Client: My target is an HPt domain-containing protein from Alteromonas, possibly just one domain of it, and my binder is a nanobody.

Target: MNPDTLASQYTNSELWNRSAALGRLAGNETLLNRIADMFIAQIGQKQSQLQSAIDAEDAEAIRFESHSIKGVSGDVGADAVRQKSAEMEQLAKLGVLEDMPEHMLQLSVLIRATTMLMEKK

Starting nanobody: QVQLQESGGGLVQAGGSLRLSCAASAAIFRRNWIGWYRQAPGKERAAAAAANTAGRYVAADSVKGRFTISRDNAKNTVYLQMNSLKPEDTAVYYCAAEDLNTFRVRYWGQGTQVTVSS

Predicted complex (target, then binder):
């Protein structure tokens, strides 16, 4: 797979599944937009913490930070980010770390694609 | 000192192509997303496309499939290839260096004008 096409493999609804997230919020679009703003505001620090854990080759820290990103991504309907962070969490649980730098690059692309959609709201 | 320098802007007819360049210092080039923002007359500056240090990139819906980013590590330069240009692509284009994790713009270029005539 060509890494520079990763985000193009996802539809906009896979990057940000507004309709599913909105359904869980009983149609409250104002609340969804605030949750999206919170995701944008906090995701940078979470990425920094995950990158530091990967640099340290610390499997438990990678698992923890991947789980954290998975949680906030699920809340906002960032399905592609959730799926990728869940994969990284599982690999960390198994101690399979050799490809984590590549997984992190892929995660970062998905996060940037998703936040770009959210900023247009 | 100039940290980011754009070049390659100009006048082009609709349907044409143009290639913008952004030269960066080695430190900036290696440690940041390098992206392109544009500001059309009377509009806010908005992200058009951005690439990470490995050359993977994202693009806004309005330019997907028409704009691509590539990088030349030997020259510490990021290119924006703009194809199938439309009059609405007329804007000042700014190179920007974004934090790898927060995506906040840390450095801006001075801007280069792109004008697409019909």
């Amino acid at each position: 797979m060509n890494p520079d096409t990763l985000a193009s493999q996802y539809t906009n609804s896979e990057l940000w599944n507004r309709s599913a997230a909105l359904g869980r919020l009983a149609g409250n679009e104002t609340l969804l937009n605030r949750i999206a703003d919170m995701f944008i505001a906090q995701i940078g620090q979470k990425q920094s913490q995950l990158q530091s854990a990967i640099d340290a080759e610390d499997a438990e820290a990678i698992r923890f930070e991947s789980h954290s990103i998975k949680g906030v991504s699920g809340d906002v309907g960032a399905d592609a980010v959730r799926q990728k962070s869940a994969e990284m969490e599982q690999l960390a649980k198994l101690g399979v770390l050799e490809d984590m730098p590549e997984h992190m690059l892929q995660l970062s692309v998905l996060i940037r694609a998703t936040t770009m959609l959210m900023e247009k709201k | 000192q100039v940290q980011l320098q754009e070049s390659g802007g100009g006048l082009v007819q609709a349907g044409g192509s143009l290639r913008l360049s952004c030269a960066a210092s080695a430190a900036i080039f290696r440690r940041n997303w390098i992206g392109w923002y544009r500001q059309a007359p009377g509009k806010e500056r908005a992200a058009a496309a951005a690439a990470n240090t490995a050359g993977r990139y994202v693009a806004a819906d309005s330019v997907k499939g028409r704009f691509t980013i590539s990088r030349d590590n030997a020259k510490n330069t990021v290119y924006l290839q703009m194809n199938s240009l439309k009059p609405e692509d007329t804007a000042v284009y700014y190179c920007a260096a974004e934090d790898l994790n927060t995506f906040r713009v840390r450095y801006w270029g001075q801007g280069t004008q792109v004008t697409v005539s019909s």

Where is the site?

Consultant: It is mostly helical, taking in the target's I43 to Q51 and L105 to K120, plus a patch near the N-terminus that includes P3, T5 and N12. Nanobody positions are numbered sequentially along the chain. All structures and binding changes here are computed predictions, not experimental observations.

Client: The starting nanobody is the template until a mutant scores above it. What does G55D do, in CDR2?

Consultant: The binder's G55 only grazes the target's D4. With aspartate, predicted binding is far weaker, and the model finds no reliable pose. Repulsion from D4 is conceivable, but glycine also permits backbone shapes that other residues resist, so the loop itself may suffer.

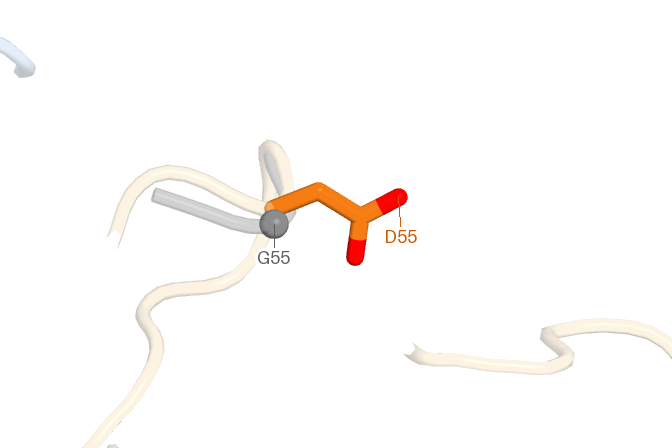
G55D, with no target residue close enough to draw; in the close-ups, old side chains are gray, new ones orange and target residues blue. Dashes in these pictures mark polar contacts in a single prediction; only those that persist from model to model count as bonds in the text.

Client: How about N52Q in CDR2, together with L100F and T102S in CDR3?

Consultant: N52 brushes the target's L105 and V109, L100 skims S108, and T102 rests against G44. This mutant scores far below the template. Its placement is uncertain, and no substitution can be singled out as the cause.

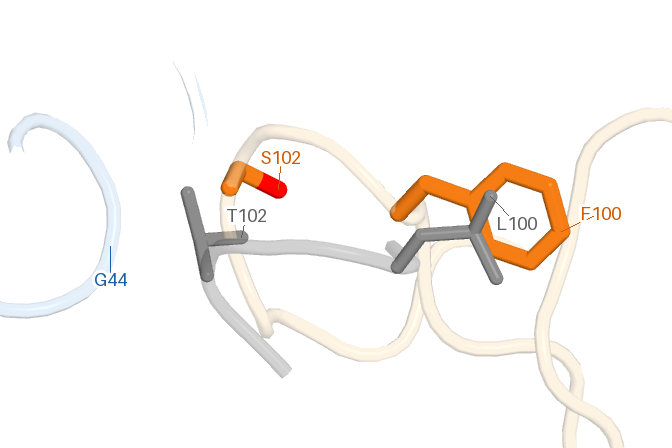
L100F and T102S laid onto the template's pose, with target G44.

Client: And G55F?

Consultant: This swaps the glycine near the target's D4 for an aromatic ring. Computed binding goes down sharply, with no dependable pose. Phenylalanine is uncharged, so repulsion cannot be the common explanation at this position. Crowding or backbone strain would fit both substitutions.

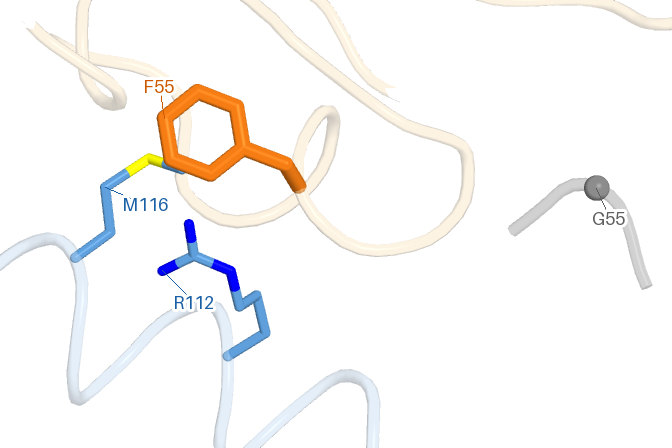
G55F laid onto the template's pose, with target R112 and M116.

Client: What happens with F103V, in CDR3?

Consultant: F103 lies against the target's I111 and R112. The valine mutant is predicted to bind much worse and cannot be docked with confidence. Valine is still hydrophobic, but probably too short to cover I111 and the long arginine side chain as a ring does.

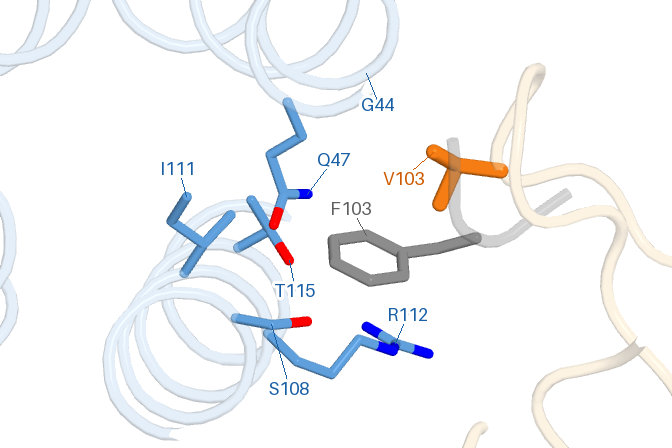
F103V laid onto the template's pose, among target G44, Q47, S108, I111, R112 and T115.

Client: What about G55A?

Consultant: It adds just a methyl group to the glycine beside the target's D4. Predicted binding is again far weaker, and the pose is unresolved. Acidic, bulky and tiny replacements all fare alike, which suggests that CDR2 needs glycine's backbone freedom or has no room for a side chain here.

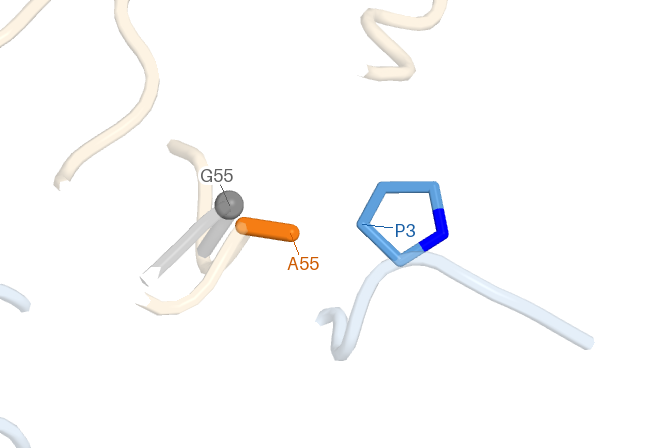
G55A, with target P3.

Client: And N52D?

Consultant: N52 has only glancing contact with the target's L105 and V109. The mutant scores far above the template and takes its place. D52 merely brushes V109, and the binder's R56 stops packing against the target's P3 and D4. These contacts do not explain the gain. Aspartate is nearly the same size as asparagine, so its charge may help, perhaps by settling the loop.

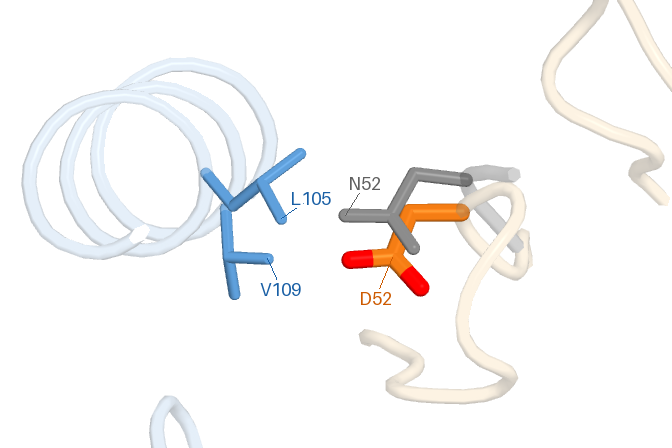
N52D, with target L105 and V109.

Client: With D52 in place, what does R56A do?

Consultant: R56, in CDR2, forms a salt bridge with the target's E102 and leans on V109. Computed binding is about unchanged, so the template keeps arginine. A56 only lightly touches T5 and V109. The salt bridge apparently adds little, as often happens when water competes for both charges.

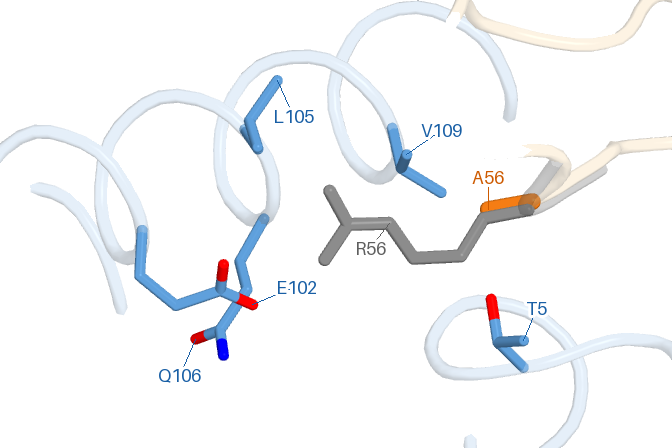
R56A, with target T5, E102, L105, Q106 and V109.

Client: How does N101F fare, in CDR3?

Consultant: N101 sits against the target's Q47 and S48, with a hydrogen bond to S48 and a backbone hydrogen bond to Q47. Predicted binding is stronger, and this becomes the template. F101 gives up the bond to S48 but keeps the backbone bond, and spreads over G44, Q47, S48 and Q51. Glycine and serine leave a helix surface fairly open, so the ring probably buries enough of it to outweigh the lost bond.

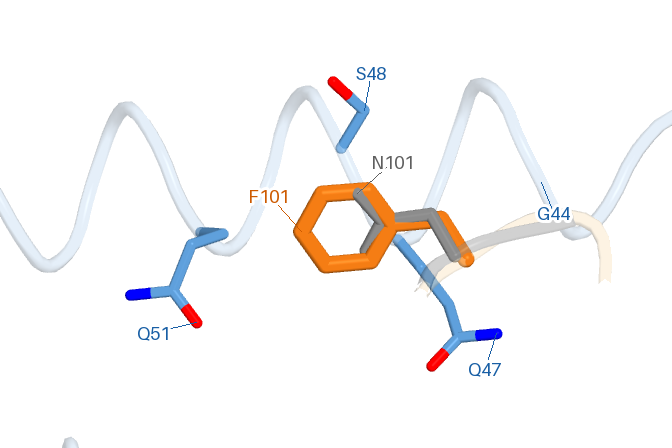
N101F, with target G44, Q47, S48 and Q51.

Client: The template now has D52 and F101. What about E98D?

Consultant: E98, in CDR3, makes a salt bridge with the target's R112. Computed binding drops steeply, and no convincing pose emerges. Aspartate keeps the charge but is one carbon shorter, so this pairing likely depends on reach.

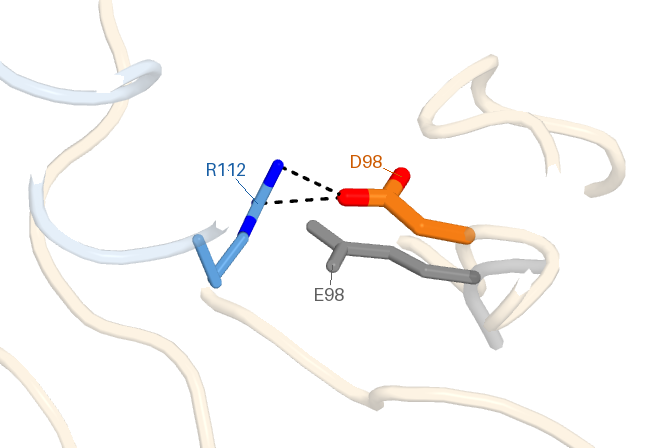
E98D, with target R112.

Client: And F103L?

Consultant: Leucine replaces the ring lying on the target's I111 and R112. The mutant scores far below the template, without a trustworthy pose. Leucine is larger than valine, yet neither suffices, which points to a need for a broad, flat face as well as hydrophobicity.

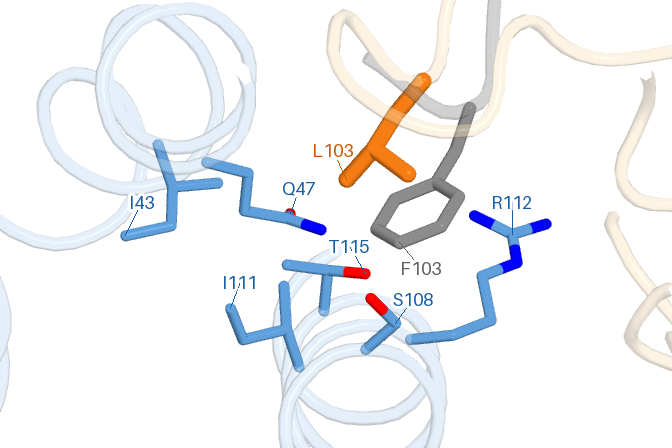
F103L, among target I43, Q47, S108, I111, R112 and T115.

Client: What does F103S give?

Consultant: Here the ring contacting the target's I111 and R112 becomes a small polar side chain. Predicted binding is much weaker, and the complex is poorly defined. Serine presumably leaves that surface uncovered, consistent with the other non-aromatic replacements.

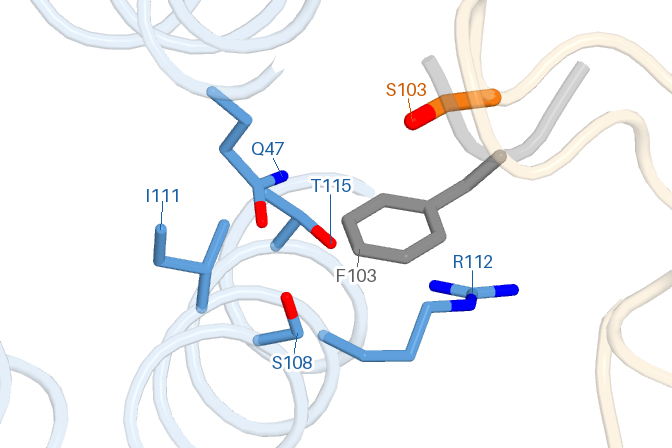
F103S laid onto the template's pose, with target Q47, S108, I111, R112 and T115.

Client: How about V58D, in CDR2?

Consultant: V58 nestles against the target's R112, A113 and M116. The mutant is predicted to bind far worse, and the model cannot place it securely. Although an arginine is nearby, the contact is largely nonpolar, and burying a carboxylate against alanine and methionine is probably too costly.

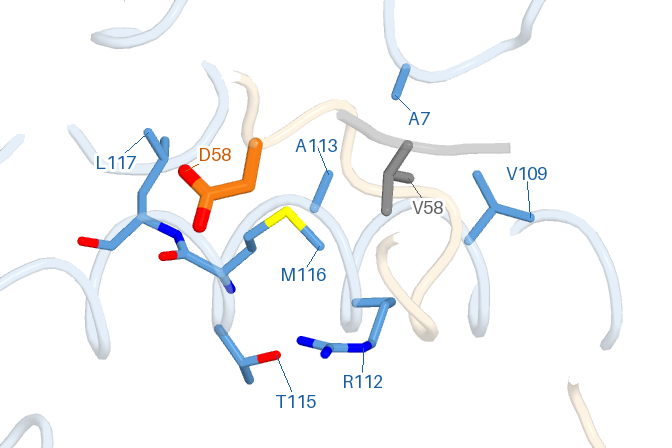
V58D laid onto the template's pose, with target A7, V109, R112, A113, T115, M116 and L117.

Client: What if A50F, R56L and F101P are combined?

Consultant: A50, in CDR2, just reaches the target's R112 and M116. R56 pairs with E102 and contacts V109, while F101 covers G44, Q47, S48 and Q51. Computed binding goes far down, leaving no credible pose. Proline removes the ring and constrains the backbone that bonds to Q47, and F50 could crowd the interface, but their effects cannot be separated from each other or from R56L.

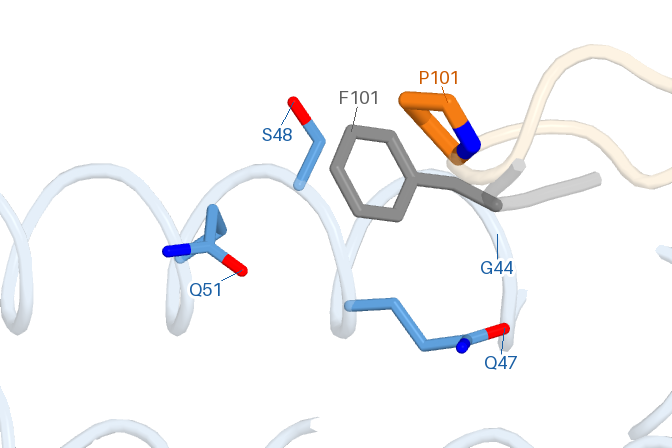
F101P, with target G44, Q47, S48 and Q51.

Client: And W33I with D52N and F101S?

Consultant: W33, in CDR1, presses on the target's S108, V109 and R112. D52 grazes V109, and F101 spans the patch from G44 to Q51. The combination scores far below the template, and its docking is uncertain. It removes two aromatic rings and reverses the favorable N52D, so several causes are plausible.

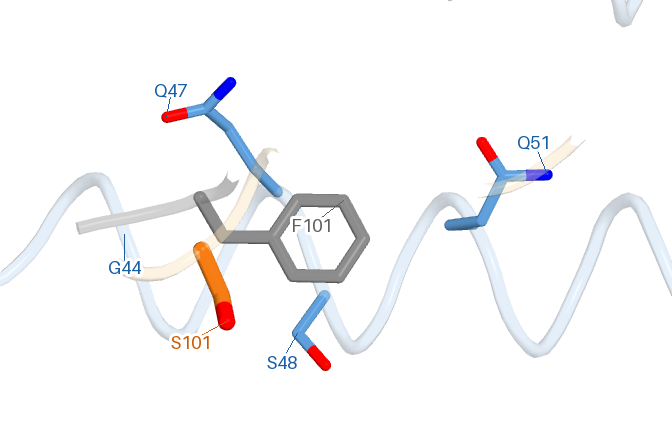
F101S, with target G44, Q47, S48 and Q51.

Client: What about D52A, A59T and F101Y?

Consultant: In CDR2, D52 and A59 lightly touch the target's V109 and M116, respectively, while F101 lies across G44, Q47, S48 and Q51. Predicted binding is far weaker. A52 has no consistent contact, T59 still skims M116, and Y101 keeps the phenylalanine's contacts except Q51.

Elsewhere, the binder's A47 now meets M116, and its A54 and R56 meet L105, but W33 loses S108 and R56 loses its salt bridge to E102. The interface seems to shift. Losing D52 is a reasonable suspect given the N52D result, though this mutant does not isolate it.

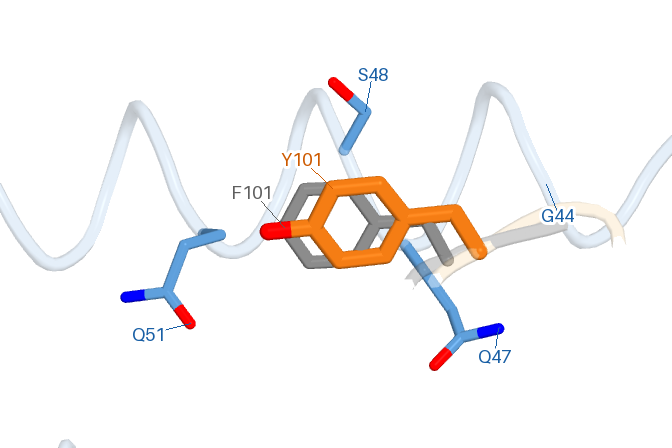
F101Y, with target G44, Q47, S48 and Q51.

Client: What does W33D do?

Consultant: It replaces the tryptophan resting on the target's S108, V109 and R112. The mutant is predicted to bind much worse, with no settled pose. A possible attraction to R112 seems a poor trade for a large ring that covers both valine and arginine.

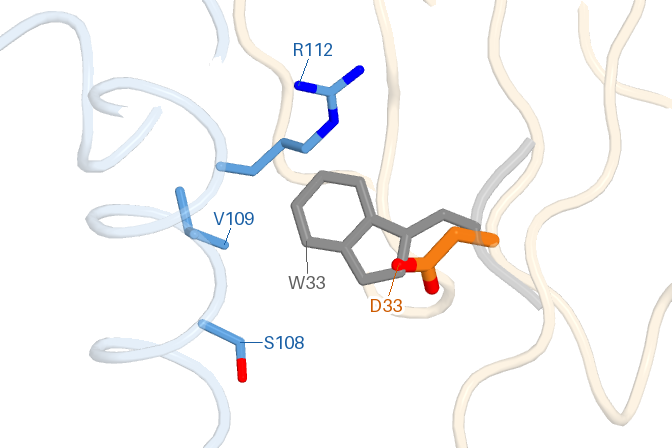
W33D laid onto the template's pose, with target S108, V109 and R112.

Client: And Y57T, in CDR2?

Consultant: In the template, Y57 packs against the target's T5 and makes a backbone hydrogen bond to it. Computed binding falls a long way, and the pose becomes unreliable. Threonine could in principle keep a backbone bond, so the missing ring is the likelier cause, through lost packing or a less stable loop.

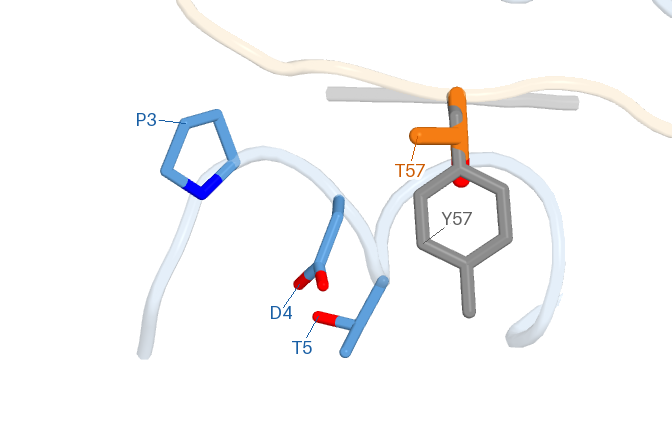
Y57T, with target P3, D4 and T5.

Client: How do R31K, R56A and Y57W fare together?

Consultant: R31, in CDR1, has no lasting contact with the target. R56 engages the target's E102 and V109, and Y57 lies on T5. This mutant scores above the template, and all its substitutions carry forward. K31 still makes no steady contact, and A56 loses the salt bridge and only brushes V109. W57 keeps the packing and backbone bond at T5 while extending onto P3.

Tryptophan against proline is often a favorable pairing, and R56A alone is about neutral in an earlier template. That makes Y57W a plausible source of the gain, but it is never tested alone.

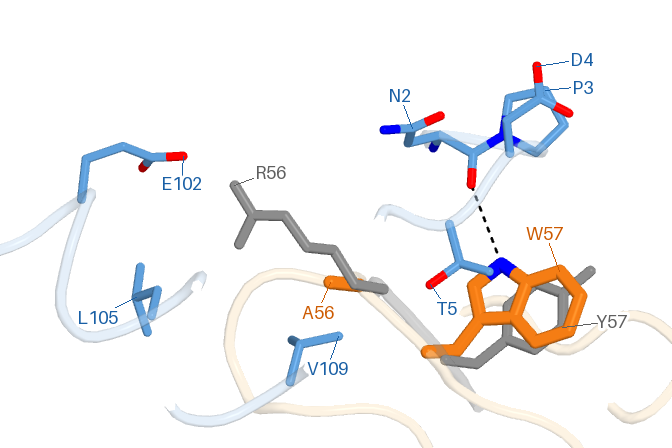
Y57W and R56A, with target N2, P3, D4, T5, E102, L105 and V109.

Client: Which design is best overall?

Consultant: That one, carrying R31K, N52D, R56A, Y57W and N101F. It is predicted to bind far better than the starting nanobody, and its interface is modelled with confidence.

Final nanobody: QVQLQESGGGLVQAGGSLRLSCAASAAIFRKNWIGWYRQAPGKERAAAAAADTAGAWVAADSVKGRFTISRDNAKNTVYLQMNSLKPEDTAVYYCAAEDLFTFRVRYWGQGTQVTVSS

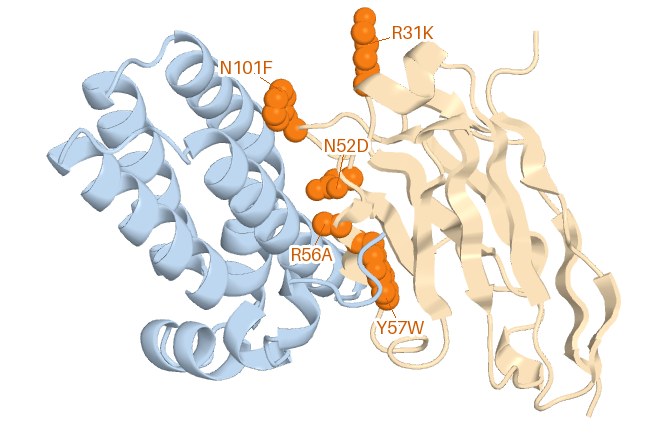
The whole final complex, with the target pale blue, the binder pale orange and side chains that differ from the start as orange spheres.

Client: So what does this target want from a binder?

Consultant: The predictions favor surrounding the target's R112 with packing and a well-placed charge. The binder's E98 supplies the salt bridge, apparently needing glutamate's length, and framework Y37 adds a hydrogen bond. W33 and F103 lay aromatic rings against R112 and, respectively, V109 and I111. V58 provides a compact nonpolar contact with V109, R112, A113 and M116.

Farther out, they favor phenylalanine at binder position 101 over the target's G44 to Q51 patch, and a large aromatic at 57 beside P3 and T5, each with a backbone hydrogen bond. Framework D61 and K64 hydrogen-bond to the target's N12, though their contribution is untested. G55 and D52 are preferred despite little direct contact, whereas the salt bridge from position 56 appears dispensable.

The predictions argue against adding a side chain at 55, shortening E98, putting aspartate at 33 or 58, or trading the rings at 57 and 103 for smaller, non-aromatic side chains.